Substitutions in a minibinder against a Pirellulaceae sigma 54 modulation protein

The target was a sigma 54 modulation protein / S30EA ribosomal protein from Pirellulaceae, possibly a single domain of it.

Target sequence: MMLSTHFGNLEASPSVRSDVEDLLLAAVDRFRSRVRTVKVSVRDVNGPRGGIDKKCRCVVHLKKMAPIVIEDADQNYRNLFNRVAERVSYTLSQKVDRVQKKSRSKKSKGKSSELANRSPA

Starting binder, 83 residues: SYRERLLRYFYREGDYFSRYFGDREFHRLYIYVTYYIYKYERAAAAAGEEEGAEREAEEAFRNAEELFRELLEVYRALERERQ

Structure prediction before any mutation:
């Protein structure tokens, strides 16, 4: 799985860039074996005086499935990337769940005990 | 080790957690647990080679653990509502 980020006319610190990358990696982590690339572009949509809105386009290229494209905008980086990450993760989980339902043929899942009380072993 | 077991448990139960990704607060918690696990693993790999990496790893793991505990509480509440 490859991740690339492009911050256009946007002045983002190295730490903000790293946090965004980690957040998007986290958003797809559960199904990373099905992901080819995650490409993120971010830019200001206002001029030098009031570049308050940030616009993000995230394209997730998948193995054997149509890509995911999420576009969003917000004044706040954290709000923007939280929402993008959630939309990407949810869309990805839905795509994979559809495929898994098709291949699932076993009995009910092993749920003889509460999930939250399960031992790691 | 305890940390290794906790992380393994988190990943093993992912199918059950994903059941509730339609709940925005639960889904955000799940993403942030994973996010801090990434930060922990990156910092832990750099421990002993970069100044402050061990402290960063400890902080990231504490955050992951705290959020995972909160995730489980919300999960249990969602399970009760479904029943």
């Amino acid at each position: 799985m490859m991740l690339s980020t492009h911050f256009g006319n946007l002045e983002a610190s190295p730490s903000v860039r790293s946090d965004v990358e980690d957040l998007l990696l986290a958003a797809v982590d559960r199904f990373r074996s099905r992901v080819r690339t995650v490409k993120v572009s971010v830019r200001d949509v206002n001029g030098p005086r009031g570049g308050i809105d940030k616009k993000c386009r995230c394209v997730v290229h998948l193995k054997k499935m149509a890509p995911i494209v999420i576009e969003d905008a917000d004044q706040n980086y954290r709000n923007l990337f939280n929402r993008v990450a959630e939309r990407v993760s949810y869309t990805l989980s839905q795509k994979v769940d559809r495929v898994q339902k098709k291949s699932r043929s076993k009995k009910s899942k092993g749920k003889s005990s509460e999930l939250a009380n399960r031992s790691p072993a | 080790s305890y940390r290794e077991r906790l992380l393994r448990y988190f990943y093993r139960e992912g199918d059950y957690f994903s059941r509730y990704f339609g709940d925005r607060e639960f889904h955000r918690l799940y993403i942030y647990v994973t996010y801090y696990i990434y930060k922990y693993e990156r910092a832990a790999a750099a421990a002993g080679e970069e100044e402050g990496a061990e402290r960063e790893a400890e902080e990231a793991f504490r955050n992951a653990e705290e959020l995972f505990r909160e995730l489980l509480e919300v999960y249990r509440a969602l399970e009760r509502e479904r029943q």

The site lay mainly on two helical stretches of the target, D19 to D29 and N82 to S93, where acidic side chains bordered leucines and alanines. It also took in R30 and, near the C terminus, L115 and R118 to P120. The binder met this surface chiefly with its first and second helices.

All structures and outcomes described here were computed, and none was measured. Each design was compared with its parent, the best design up to that point, and every substitution was in the binder.

Design 1. T34→V, in helix 2, was computed to be favorable. Valine lay against target A26 and D29, as threonine had. The pose shifted, with binder Y38 reaching target D22 and binder Y9 leaving target R118. Exchanging a hydroxyl for a methyl may have suited the nonpolar surface of A26, although unchanged partners left the cause uncertain. This design became the parent.

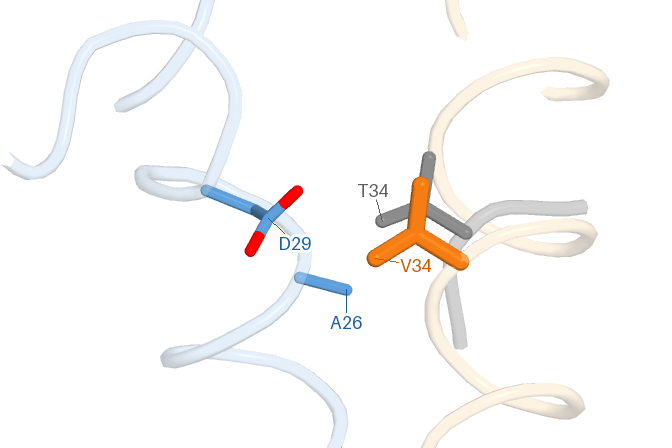
T34→V beside target A26 and D29, with the old side chain in gray, the new one in orange and target residues in blue. Dashes in these pictures mark polar contacts in a single prediction; the text goes by what most predictions agree on, which may be fewer bonds.

Design 2. With G22→L, in the loop between helices 1 and 2, predicted affinity fell. Glycine had only grazed target Y90, whereas leucine rested on Y90 and Q94 in a shifted pose. Glycine can adopt backbone angles that are costly for other residues, so the added contact may have come at the expense of the loop's shape. The parent was retained.

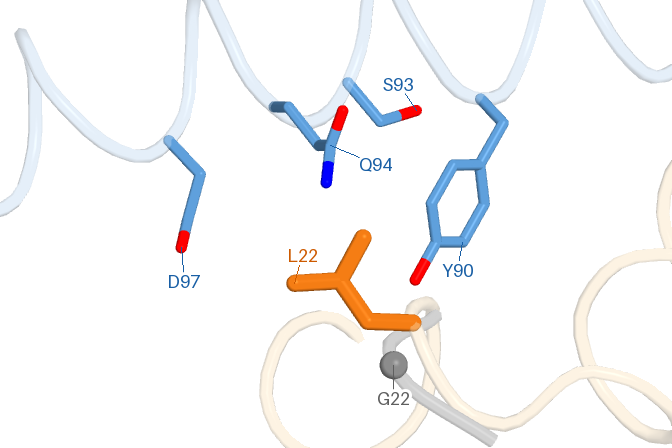
G22→L with target Y90, S93, Q94 and D97, the old binder superposed on the new pose.

Design 3. G14→S + H27→L gave stronger predicted binding. In helix 1, serine kept the backbone hydrogen bond to target R30 and also packed against that residue. In helix 2, histidine had touched target S89 and Y90 and hydrogen-bonded to S89, while leucine lay against E86. As the pose moved, binder D15, F21 and I31 gained packing on target R30, S93 and A85, respectively. A closer fit at either position could have accounted for the gain, and the two were not separated. Both were carried forward.

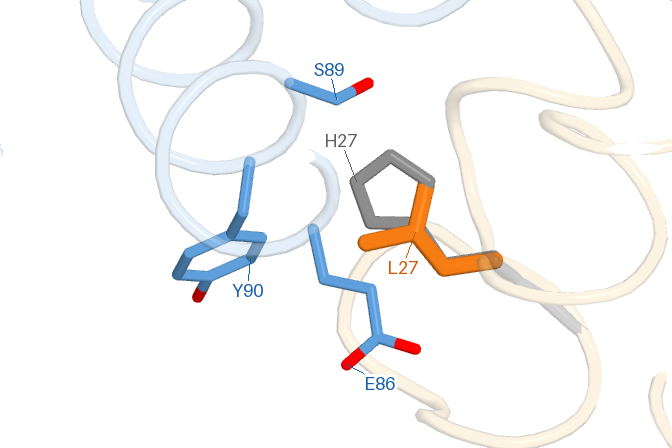
H27→L with target E86, S89 and Y90, the old binder superposed on the new pose.

Design 4. Predicted affinity rose with Y38→R in helix 2. Tyrosine had covered target D22, L25, A26 and D29 and hydrogen-bonded to D29. Arginine kept the packing on L25 and A26 and formed a salt bridge with D29. Its aliphatic stem and charged tip plausibly matched this nonpolar patch with an acidic edge. Elsewhere, binder I31 reached target A27, and binder D15 lost its packing on target R30. This design became the new parent.

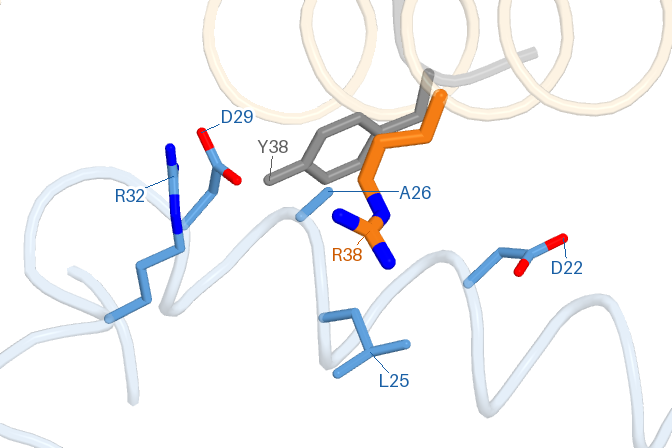
Y38→R among target D22, L25, A26, D29 and R32.

Design 5. K39→R, in helix 2, left predicted binding essentially unchanged. Both side chains formed salt bridges with target D19 and D22, suggesting that either cation could serve this acidic pair. Binder R38 also came near the like charge of target R32. The substitution was not adopted.

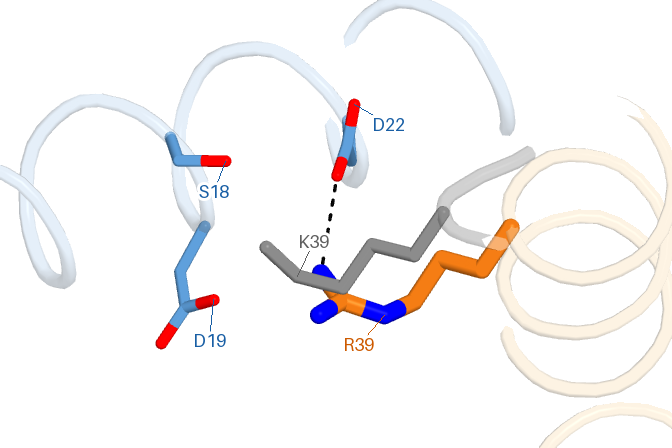
K39→R with target S18, D19 and D22.

Design 6. G22→L + V33→T was inferior by the score. Leucine again turned a glancing contact with target Y90 into packing, while position 33 in helix 2 had no persistent target contact as either valine or threonine. The loss agreed with design 2, but an effect of threonine on the binder's own fold could not be excluded. Neither substitution was kept.

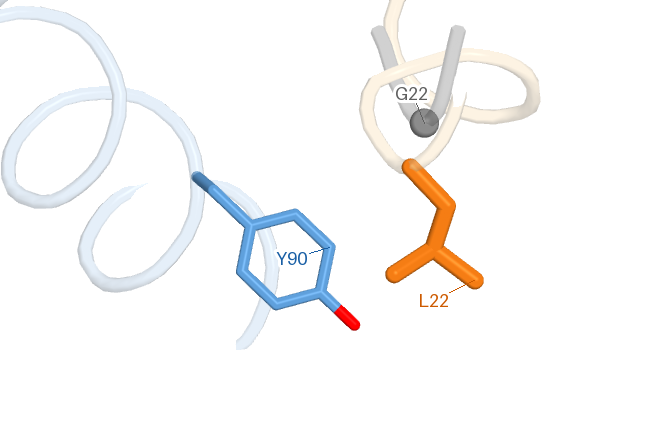
G22→L beside target Y90.

Design 7. For L27→Q, predicted binding was much weaker. In the parent, leucine lay across target E86, S89 and Y90. Glutamine still touched S89 and Y90 but exchanged the packing on E86 for a hydrogen bond to its backbone. Binder R28 lost its packing on target N82, and binder I31 its packing on E86, although binder Y30 gained contact with target R30. This patch appeared to prefer a nonpolar side chain, perhaps because an amide is costly to remove from water. Leucine was retained.

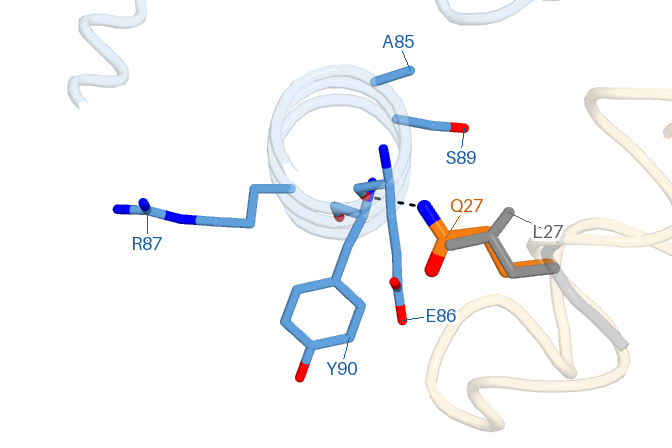
L27→Q with target A85, E86, R87, S89 and Y90.

Design 8. R55→E, in helix 3, was level with the parent by the score. Neither residue made lasting contact with the target, which probably explained why the charge reversal was tolerated. The parent stayed as it was.

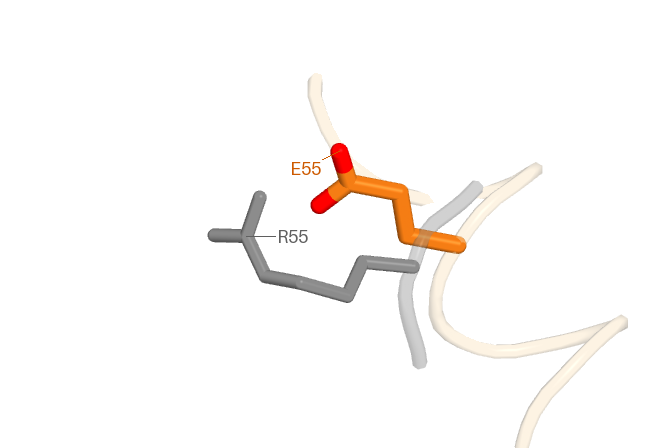
R55→E, with no target residue near enough to be drawn.

Design 9. G22→L, made alone on the current parent, was computed to be strongly unfavorable. Leucine once more settled against target Y90, which glycine had hardly reached, and the pose shifted. Binder R42 gained a hydrogen bond to target S18, but binder R28 lost its packing on target N82. Leucine was thus sufficient for a loss without V33→T, possibly because it changed how the loop placed helix 2. Glycine was kept.

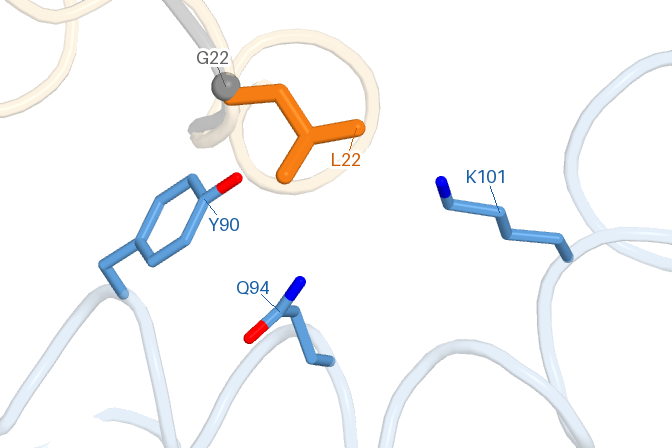
G22→L with target Y90, Q94 and K101, the old binder superposed on the new pose.

Design 10. R28→K, in helix 2, lowered predicted affinity. Arginine had packed against target N82 and E86 and formed a salt bridge with E86, whereas lysine only brushed both. Binder S18 also lost its hydrogen bond to target R30, and binder R38 approached target R32. Positive charge alone was evidently insufficient, and the reach and flat guanidinium group of arginine may have mattered. Lysine was not carried forward.

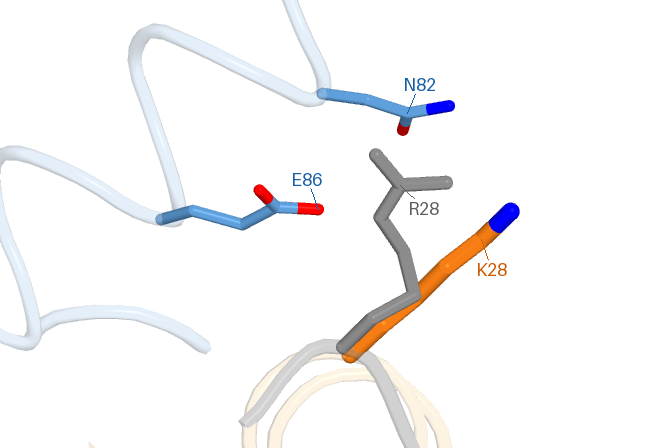
R28→K with target N82 and E86.

Design 11. Predicted affinity held about steady with L72→Y in helix 3. Neither leucine nor the larger tyrosine engaged the target consistently, so the ring apparently added nothing to the interface. The parent was retained.

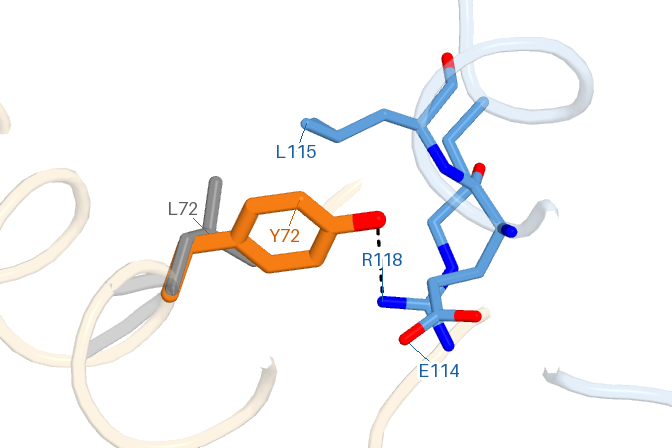
L72→Y with target E114, L115 and R118, the old binder superposed on the new pose.

Design 12. R28→F + E79→Q was computed to be roughly neutral. In a shifted pose, phenylalanine kept the packing on target N82 but lost both the packing and the salt bridge with E86. Binder S18 lost its hydrogen bond to target R30. Position 79, in helix 3, stayed clear of the target before and after. The salt bridge therefore seemed dispensable when a flat side chain still covered N82, although compensation by E79→Q remained possible. Neither substitution was adopted.

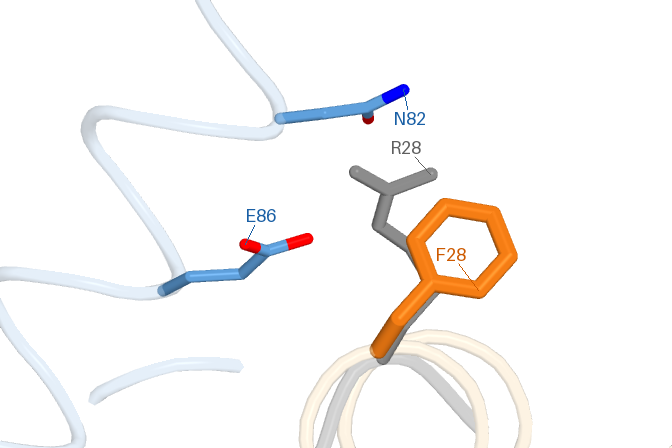
R28→F with target N82 and E86.

Design 13. I31→L, in helix 2, weakened predicted binding. Isoleucine had fitted between the two target helices, touching A27, A85, E86 and S89. Leucine reached all of these except S89. Binder R28 also lost its packing on E86, and binder R38 drew close to target R32. Because the two isomers are similar in size and hydrophobicity, the result pointed to a preference for the branching pattern of isoleucine, which was kept.

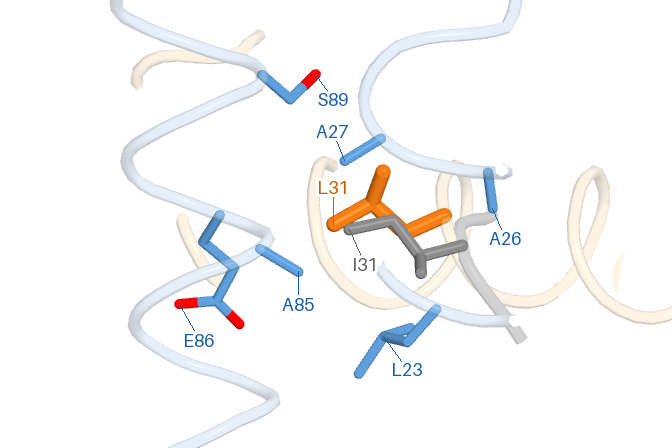
I31→L among target L23, A26, A27, A85, E86 and S89.

Design 14. With E13→P + Y30→W, predicted affinity fell sharply. In helix 1, glutamate had formed a salt bridge with target R118, while proline made only marginal contact with target R30. In helix 2, tryptophan skimmed the same arginine, as tyrosine had. The pose shifted and binder F21 met target R30, but binder D15 and S18 lost their salt bridge and hydrogen bond to it. Binder R28 also left target N82. Proline lacks the backbone NH used in helical hydrogen bonding and may have distorted helix 1, but its effect was not isolated from that of tryptophan. Both were discarded.

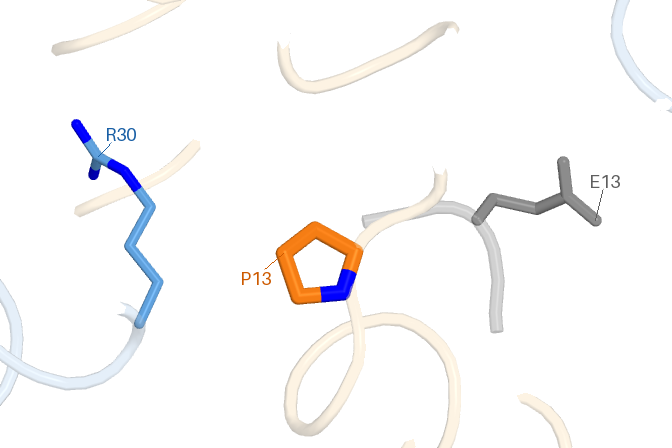
E13→P with target R30, the old binder superposed on the new pose.

Design 15. R28→Q was far inferior by the score. Glutamine hydrogen-bonded to target E86 but reproduced neither arginine's salt bridge nor its packing on N82 and E86. Binder I31 also lost contact with target A27. Taken with the lysine and phenylalanine variants, this suggested that covering N82 mattered more than a polar link to E86 alone. Arginine remained.

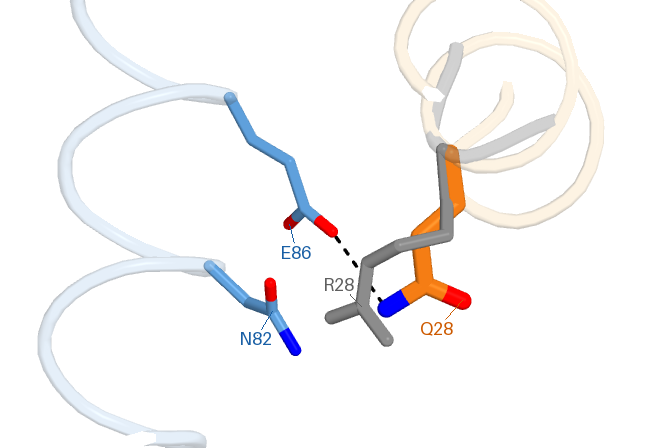
R28→Q with target N82 and E86.

Design 16. Y16→W, in helix 1, made no appreciable difference to predicted binding. Tyrosine had rested on target L115, and tryptophan found no stable partner, implying that this peripheral contact contributed little. The parent was unchanged.

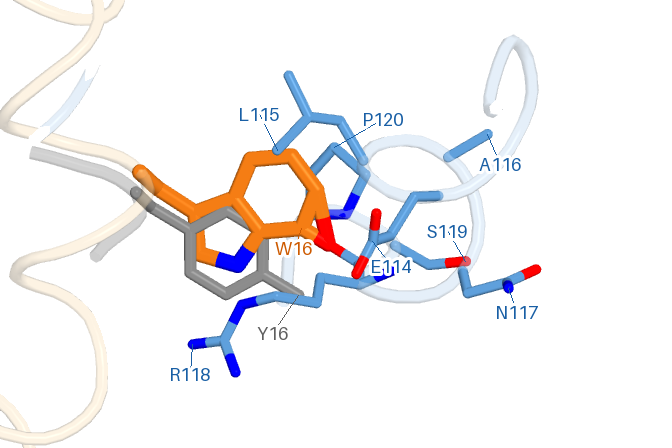
Y16→W with target residues E114 to P120.

Design 17. G22→I + Y30→E was computed to be unfavorable. The pose shifted, and isoleucine packed against target D97, where glycine had been in light contact with Y90. Glutamate formed a salt bridge with target R30, which tyrosine had scarcely touched, but binder D15 lost its own bridge to that arginine. Binder R24 gained contact with target Y90, and binder Y32 packed on and hydrogen-bonded to target E86. Meanwhile, binder L27 and R28 lost their packing on target E86 and N82, respectively. The new contacts seemed to displace existing ones, though neither substitution could be blamed alone. The parent was retained.

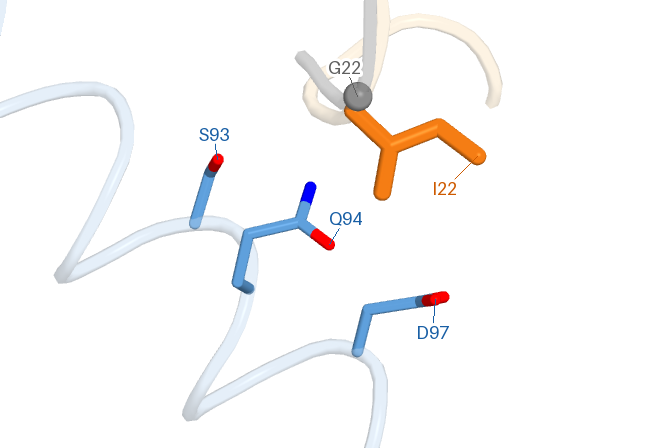
G22→I with target S93, Q94 and D97, the old binder superposed on the new pose.

The best design overall was design 4, carrying G14→S + H27→L + T34→V + Y38→R. It was far superior to the starting binder by the score, and its interface was predicted with confidence.

Final binder: SYRERLLRYFYRESDYFSRYFGDREFLRLYIYVVYYIRKYERAAAAAGEEEGAEREAEEAFRNAEELFRELLEVYRALERERQ

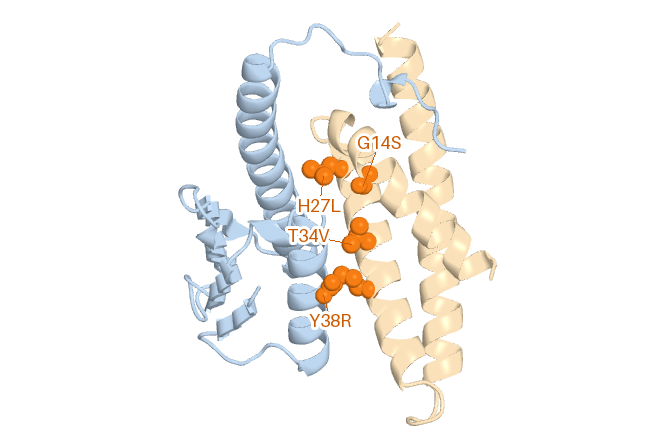
The final complex, with the target in pale blue, the binder in pale orange and side chains that differ from the start as orange spheres.

Against this target, the predictions favored a second helix with a closely fitted nonpolar center and cationic flanks. The center consisted of binder L27 over target E86, S89 and Y90, binder I31 between target A27 and the A85 to S89 stretch, and binder V34 on target A26. On the flanks, the predictions favored arginine at binder position 38 for target D29, and accepted lysine or arginine at 39 for target D19 and D22. Position 28 appeared to need a large, flat-ended side chain covering target N82, with arginine also pairing with E86.

Other modelled contacts were not tested in isolation. Binder Y32 and Y35 packed on target L23 and hydrogen-bonded to N82 and D19, while binder R24 and R42 paired with target E86 and D22. From helix 1, S14, D15 and S18 held target R30, and E13 paired with target R118.

The predictions disfavored glutamine at binder position 27, lysine or glutamine at 28, leucine at 31, and the combination of proline at 13 with tryptophan at 30. They favored glycine at 22, since every design with a bulky aliphatic residue there had weaker predicted binding despite added contact. The substitutions tried at position 16 and in helix 3 offered no predicted gain.